The target is a GerMN domain-containing protein from Vallitalea, and the sequence used here may be a single domain of it.

Target sequence: MYSVNKSLLVTCIAIGLITNSIMVKQSIFFYDFDQCEEGKIVNKEIEFKNNKNLEENIQYTLQSLFDNDDELNSFIPFGVKITNILYINGSLEIQISRNILNYGGTATEDALVNQILATVFDFEEINEFTLFIEDNDDLLVEGTSINKYTRNDWEERMKTIEEN

The binder is a minibinder of 89 residues.

Starting design: MKYLFVFIGPYVFVLKKLPDGSYRLVVFDADAADEKLKEMFEKYGEIKDNRAVLDFKNEEEAEKFVDAINEYFEKNPPKGRVTGPLKLP

The predicted pose of the binder on its target:
């Protein structure tokens, strides 16, 4: 390290450490109806202080999705809470409160599932996802089950959404 | 943005003002509607693939439907999530 560039190298290292250790940019997913009657899934970028570990960053991001106010078009019932989370080696499991079930049909269920899956799989580190409801039931109202759901399963589902 | 997005019980209503001044309503999970509510939807459109798509020529026509649908839900309180009455965007 030469003395003229010593300040620049330290600055680049510090900027890199600050970017990696202080701030995270992540997407949460909602619907936009401006151009599409059926709604188009769209992202909203959120930025937050990096937590202790990846698991806590995932929890923060998903809770931000669930804490949606009325300004964003979400099919997810209001007030859903993550009650348990476990991330190990690319596999994510979460348990959420039963009020996720407060909706009336298959179109709403399909839409909210897409929001959750899009948000989950926007994390490159997640390759498999399981969703439990509070009583250890993995079955949503209309029969959708998210149990060891893979990134490839999500990619196939997205192809079907885009073709229609 | 010129649309309203609300939950009323099992349904999601998306009411949009179109550039030509007409209005379009999409009702998600419309198959859950009873016979009376389906008749109200079918007056202005179709129910297909668990969605109702309704078209209104102008604001006056859309307001009549909004008033009718809100009266229906006053007399038939929905179970589940309600984020507001239907209203024009």
């Amino acid at each position: 390290m030469y003395s003229v560039n010593k300040s620049l190298l330290v600055t680049c290292i510090a900027i890199g450490l600050i970017t990696n250790s202080i701030m995270v940019k992540q997407s949460i997913f909602f619907y936009d109806f401006d151009q599409c009657e059926e709604g188009k899934i769209v992202n909203k970028e959120i930025e937050f202080k990096n937590n202790k570990n990846l698991e806590e960053n995932i929890q923060y991001t998903l809770q931000s999705l669930f804490d949606n106010d009325d300004e964003l078009n979400s099919f997810i019932p209001f007030g859903v809470k993550i009650t348990n989370i476990l991330y190990i080696n690319g596999s994510l499991e979460i348990q959420i409160s039963r009020n996720i079930l407060n909706y009336g049909g298959t179109a709403t269920e399909d839409a909210l599932v897409n929001q959750i899956l899009a948000t989950v799989f926007d994390f490159e580190e997640i390759n498999e996802f399981t969703l439990f409801i509070e009583d250890n039931d993995d079955l949503l109202v209309e029969g959708t089950s998210i149990n060891k759901y893979t990134r490839n399963d999500w990619e196939e589902r997205m192809k079907t959404i885009e073709e229609n | 943005m010129k649309y309203l997005f609300v939950f009323i019980g099992p349904y999601v209503f998306v009411l949009k003002k179109l550039p030509d001044g007409s209005y379009r309503l999409v009702v998600f999970d419309a198959d859950a509607a009873d016979e009376k509510l389906k008749e109200m939807f079918e007056k202005y459109g179709e129910i297909k693939d668990n969605r109702a798509v309704l078209d209104f020529k102008n604001e006056e026509e859309a307001e009549k439907f909004v008033d009718a649908i809100n009266e229906y839900f006053e007399k038939n309180p929905p179970k589940g999530r309600v984020t507001g009455p239907l209203k024009l965007p």

The site consists mostly of loops and draws on three stretches of the target. Tyr31 to Glu38 is acidic and includes Phe33, Asp70 to Phe78 presents Phe75, and Gly104 to Thr108 leads into a helix. The binder faces them with β-strands and loops. All structures and binding outcomes here are computed predictions, with no experimental affinity measurements behind them.

## Mutant 1: Tyr3Phe and Phe7Leu

Both mutations lie on the binder's first strand. Tyr3 hydrogen-bonds to target Asp32, Asn73 and the Phe33 backbone, while Phe7 rests against target Phe75. The mutant is predicted to bind far worse than the starting design. No reliable complex emerges. Losing the hydroxyl, the ring at position 7 or both could be responsible.

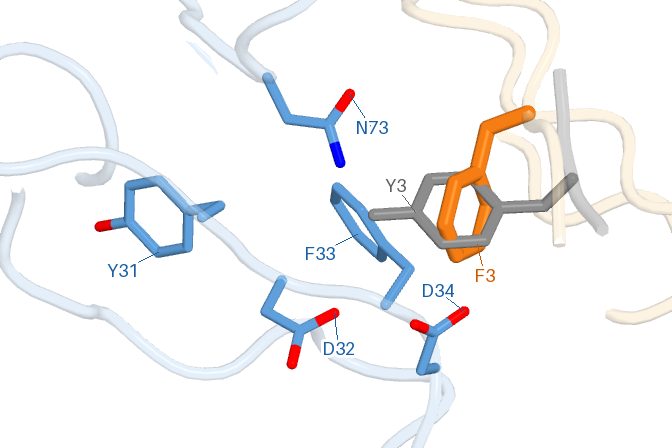
Tyr3Phe near target Asp32, Phe33 and Asn73, with the old side chain gray, the new one orange and the target's residues blue. Throughout, dashed lines are the polar contacts of just the one model drawn; only those that persist from model to model count as bonds in the text.

## Mutant 2: Tyr3Arg and Lys16Arg

Arginine replaces both Tyr3, the partner of target Asp32 and Asn73, and second-strand Lys16, which hydrogen-bonds to the target backbone at Phe33 and Asp34. Predicted affinity falls steeply. The binder cannot be placed with confidence, and the two effects cannot be separated. Arginine's charge suits an acidic patch, but its shape may not reproduce these hydrogen bonds.

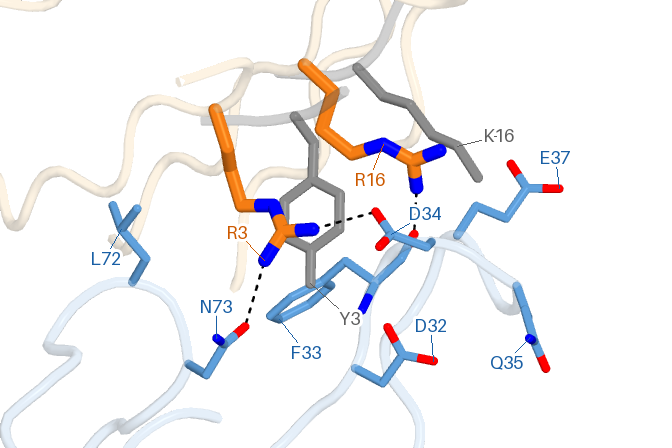
Tyr3Arg and Lys16Arg beside target Asp32, Phe33, Asp34 and Asn73.

## Mutant 3: Phe7Tyr

This mutation adds a hydroxyl to the binder ring that lies against target Phe75. It is predicted to be neutral, so the starting design stays. Tyr7 keeps that contact and hydrogen-bonds to the Phe75 backbone. Binder Arg81 gains a bond to the target Ser74 backbone but leaves Pro77. The new bonds may only repay the cost of taking polar groups out of water.

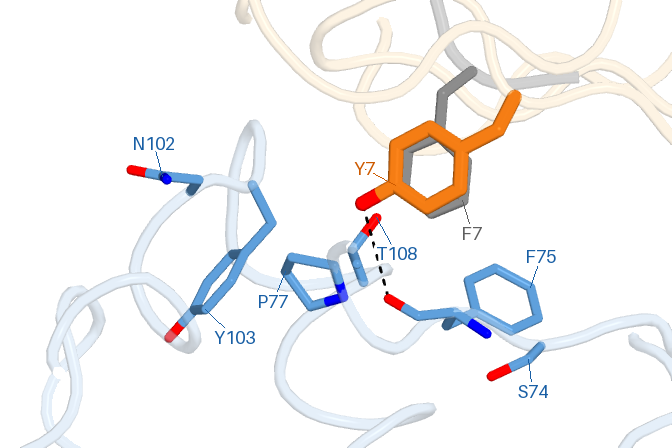
Phe7Tyr with target Ser74, Phe75 and Pro77.

## Mutant 4: Asp29Ala

Asp29, in a binder loop, hydrogen-bonds to the target backbone from Gly105 to Thr108 and to the Thr108 side chain. Alanine here is predicted to destabilize the complex. Ala29 touches only target Gly104, and the hydrogen bonds are gone. The carboxylate probably caps the start of the target helix, where backbone NH groups need acceptors, a job that a methyl group cannot do.

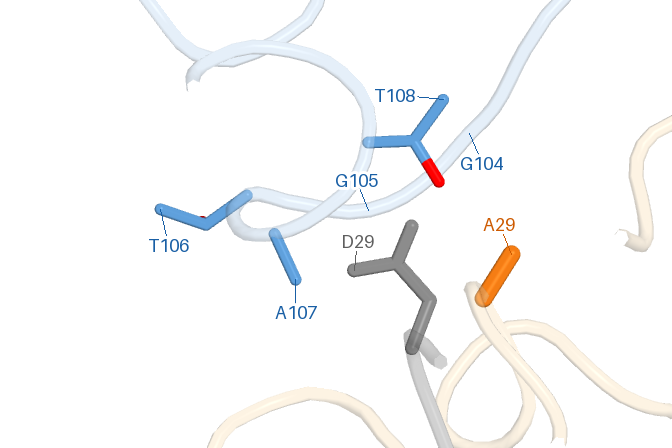
Asp29Ala against target Gly104 to Thr108.

## Mutant 5: Tyr3Lys

Lysine takes the place of binder Tyr3, which contacts target Asp32, Phe33, Asp34 and Asn73. The result is a large predicted loss. No dependable binding arrangement is found. A flexible, positive side chain seems a poor substitute for a rigid ring bearing a hydroxyl, even next to aspartates.

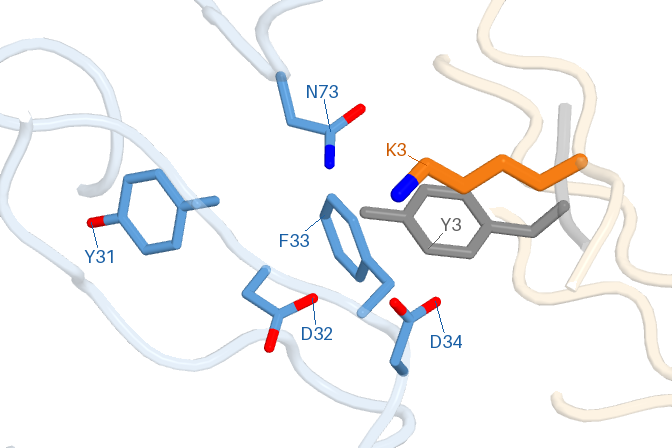
Tyr3Lys among target Asp32, Phe33, Asp34 and Asn73.

## Mutant 6: Val12Leu

Val12, on the binder's second strand, touches target Phe75. With leucine, predicted affinity is essentially unchanged, and the mutation is not kept. Leu12 meets the same residue, and binder Arg81 adds a hydrogen bond to its backbone. In this setting the extra carbon appears to fit without adding much.

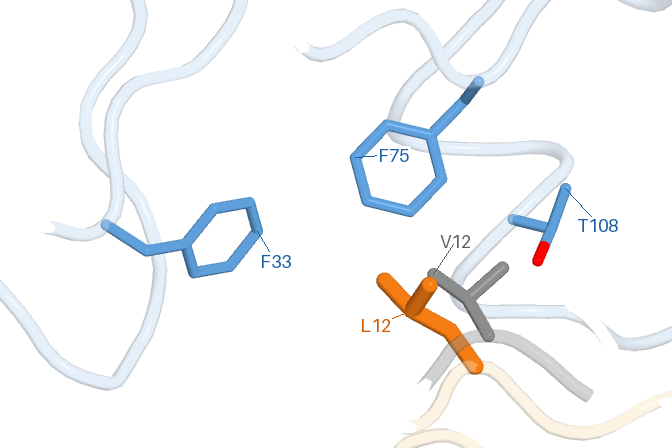
Val12Leu with target Phe33, Phe75 and Thr108.

## Mutant 7: Phe5Trp

Phe5, on the binder's first strand, nestles among target Phe33, Asn73, Ser74 and Phe75. The tryptophan mutant is predicted to bind worse. Its placement is too uncertain for contacts to be read, but the larger indole may not fit a space that accommodates a phenyl ring.

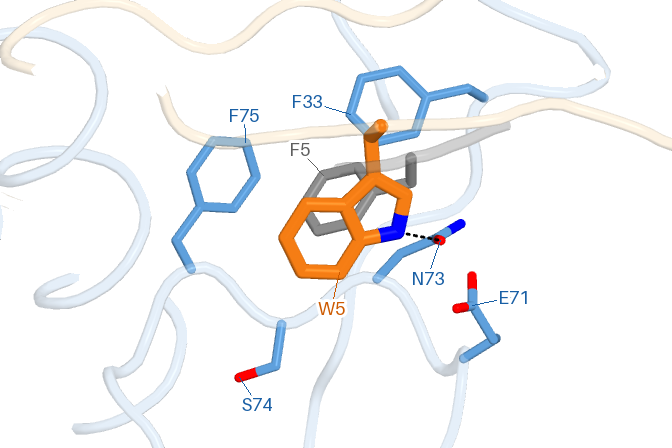
Phe5Trp beside target Phe33, Asn73, Ser74 and Phe75.

## Mutant 8: Phe7His

Binder Phe7, which contacts target Phe75, becomes a smaller, polar ring. The mutation is predicted to be beneficial, and this mutant becomes the best design so far. His7 still lies against Phe75 and hydrogen-bonds to the target Ser74 backbone. Binder Pro10 gains a backbone-to-backbone bond with target Gly104, while binder Arg81 leaves target Pro77. Since tyrosine also adds a hydrogen bond without a predicted gain, the benefit probably depends on the bond's position or the ring's smaller size.

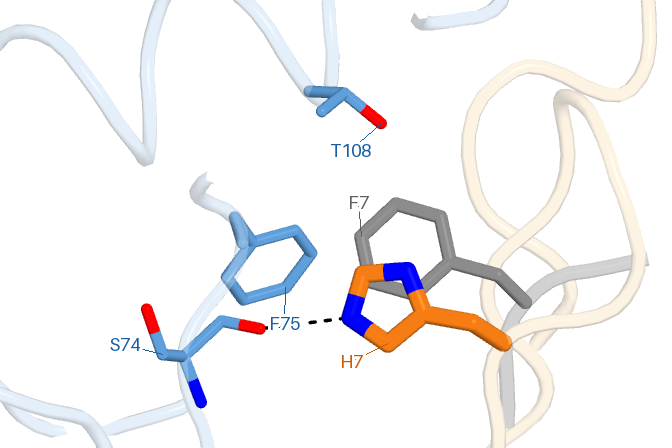
Phe7His with target Ser74, Phe75 and Thr108.

## Mutant 9: Tyr3Phe

With His7 carried forward, this mutation removes just the hydroxyl of Tyr3, a residue that hydrogen-bonds to target Asp32, Asn73 and the Phe33 backbone. Predicted affinity falls sharply. Phe3 sits against target Phe33, Asp34 and Asn73 but forms none of those bonds. Because the ring stays in contact, the hydroxyl is the likely source of the difference.

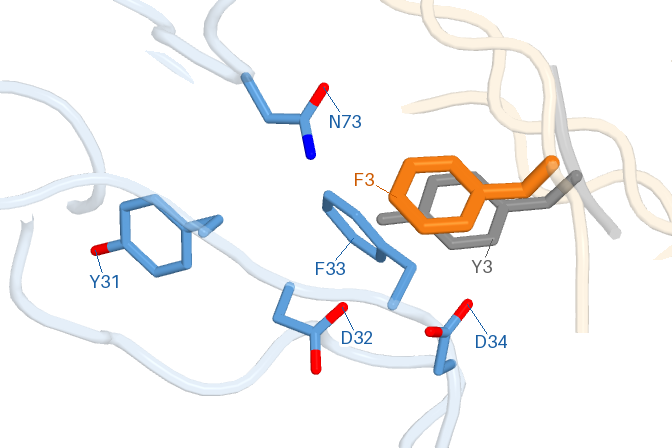
Tyr3Phe next to target Asp32, Phe33, Asp34 and Asn73.

## Mutant 10: Val12Leu

Leucine again replaces Val12 beside target Phe75, now in the His7 design. It is predicted to be strongly deleterious. The complex has no convincing modelled geometry. Only position 7 distinguishes this from mutant 6, so leucine may crowd His7 on the neighbouring strand or disturb its approach to the target.

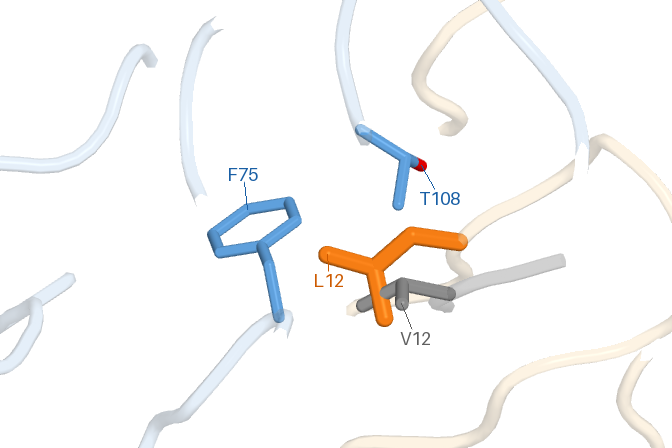
Val12Leu near target Phe75 and Thr108.

## Mutant 11: Ala32Leu

Binder Ala32 lies in a loop and only grazes target Gly104. Leucine is predicted to stabilize the complex and joins His7 in the best design so far. Leu32 makes fuller contact with Gly104, although binder Pro10 loses its hydrogen bond there, and binder Phe28 and Asp29 lose contact with target Glu38 and Gly104, respectively. Glycine leaves its backbone accessible, and covering it with a longer nonpolar side chain may outweigh these losses.

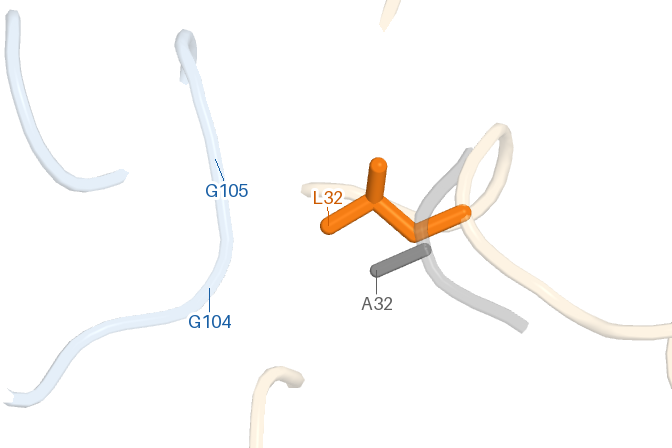
Ala32Leu beside target Gly104 and Gly105.

## Mutant 12: Arg24Lys and Arg51Leu

Arg24, on the binder's third strand, forms a salt bridge with target Glu37, and Arg51, on the fifth, forms one with target Glu38. Together the mutations give a predicted gain, and both are carried forward. Lys24 preserves the Glu37 bridge, while Leu51 touches Glu38 without pairing charges. Binder Val26 now reaches Glu37, and binder Phe28 regains Glu38. Closer packing around the glutamates may more than offset the lost bridge, but neither mutation can be credited alone.

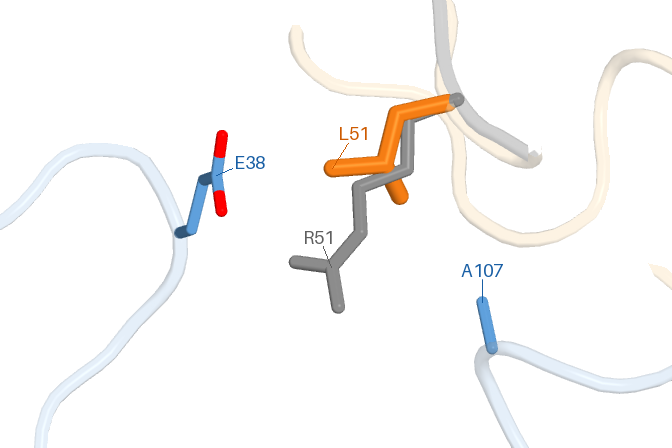
Arg51Leu with target Glu38 and Ala107.

## Mutant 13: Val12Leu and Lys24His

In the best design so far, Val12 touches target Phe75 and Lys24 pairs with target Glu37. The double mutant is predicted to bind much worse. Leu12 keeps its Phe75 contact, but binder His7 loses its own, and His24 offers Glu37 a hydrogen bond instead of a salt bridge. Crowding of His7 would agree with mutant 10, though the lost charge pair could also contribute.

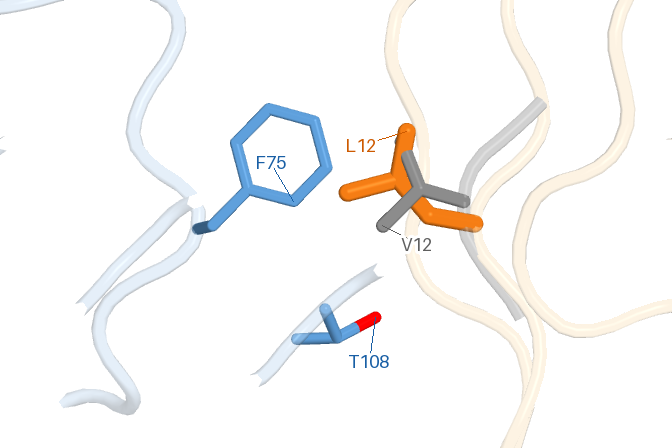
Val12Leu alongside target Phe75 and Thr108.

## Mutant 14: Phe5Ala and Asp29Lys

Binder Phe5 contacts target Phe33 and Asn73 to Phe75, while Asp29 bonds to the start of the target helix. The pair of mutations is predicted to destabilize the complex severely. No trustworthy interface results. Alanine probably leaves a cavity and lysine faces backbone NH groups with another donor, but the share of each is unknown.

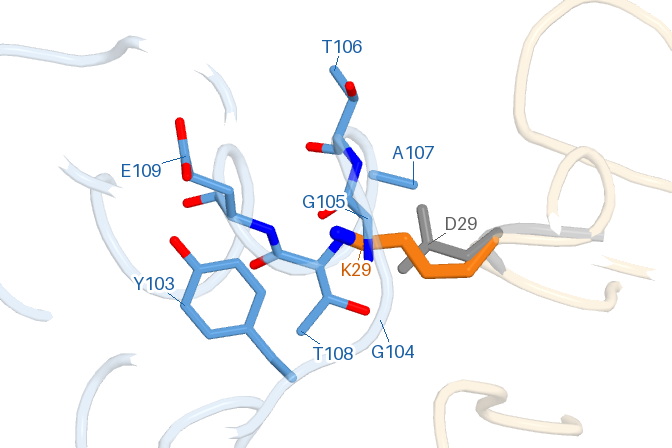
Asp29Lys, laid onto the earlier design's pose, near target Gly105 to Thr108.

## Mutant 15: Asn50Ala

Asn50, in a binder loop, rests against target Thr106 and Ala107. Shortening it to alanine brings a large predicted loss. The binder's position becomes uncertain, and these modest contacts do not explain so large an effect. Asparagine may also help to shape its own loop.

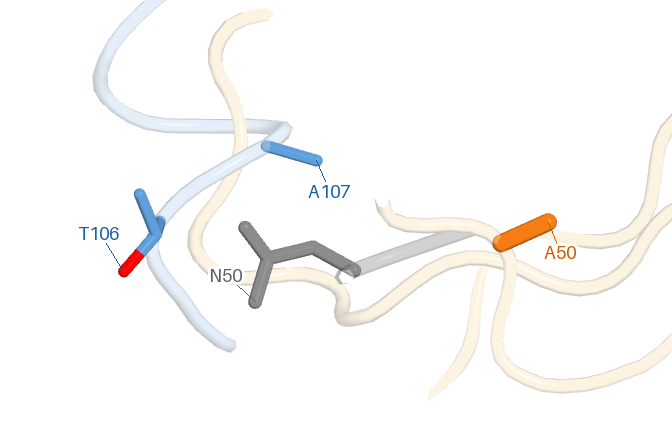
Asn50Ala, laid onto the earlier design's pose, with target Thr106 and Ala107.

## Mutant 16: Pro10Asn and Asn50Ala

Binder loop residue Pro10 only brushes target Gly104 and Thr108, while Asn50 meets target Thr106 and Ala107. With both mutated, predicted affinity falls far below that of the best design so far. Again the complex cannot be modelled reliably. Asn50Ala alone could account for this, and Pro10Asn does not rescue it.

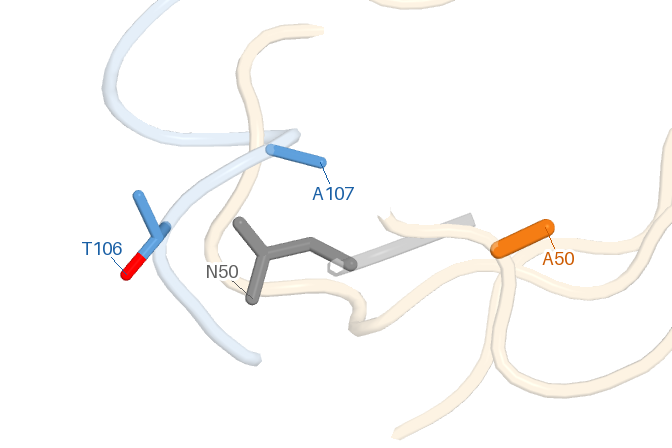
Asn50Ala in the double mutant, laid onto the earlier design's pose, beside target Thr106 and Ala107.

## Mutant 17: Met1Ser and Pro10Asn

Binder Met1 makes glancing contact with target Asp34, as Pro10 does with target Gly104 and Thr108. The mutant is predicted to bind about as well as the best design so far and is not kept. Ser1 stays at the margin of Asp34, and Asn10 settles against Gly104. Both positions appear tolerant of these changes, which further implicates Asn50Ala in mutant 16.

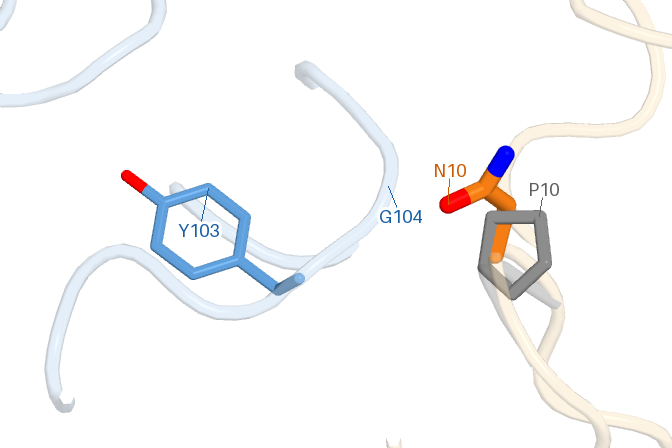
Pro10Asn near target Tyr103 and Gly104.

## The final design

The overall best is mutant 12, carrying Phe7His, Arg24Lys, Ala32Leu and Arg51Leu. It is predicted to bind far better than the starting design, and its interface is modelled with confidence.

Final sequence: MKYLFVHIGPYVFVLKKLPDGSYKLVVFDADLADEKLKEMFEKYGEIKDNLAVLDFKNEEEAEKFVDAINEYFEKNPPKGRVTGPLKLP

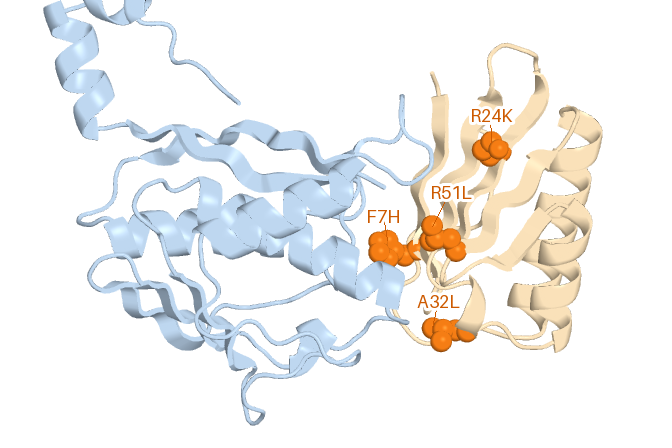
The whole final complex, with the target pale blue, the binder pale orange and the side chains that differ from the start as orange spheres.

## What this target wants

Around target Phe33 and Phe75, the predictions favor a row of rings on the binder's first strand: tyrosine at 3 to hydrogen-bond with target Asp32 and Asn73, phenylalanine at 5, and histidine at 7 to reach the target Ser74 backbone. Binder Val12, Val14 and Phe28 complete this packing, and Lys16 bonds to the nearby target backbone.

At the start of the target helix, they favor aspartate at binder position 29 as a hydrogen-bond acceptor, asparagine at 50, and leucine at 32 over target Gly104. At target Glu37 and Glu38, they favor a salt-bridging lysine at 24 together with a nonpolar leucine at 51.

The predictions argue against removing the Tyr3 hydroxyl, enlarging Phe5 to tryptophan, trimming Asp29 or Asn50 to alanine, and combining Leu12 with His7. Although the site is acidic, they favor well-placed hydrogen bonds and closely fitting side chains over simply adding positive charge.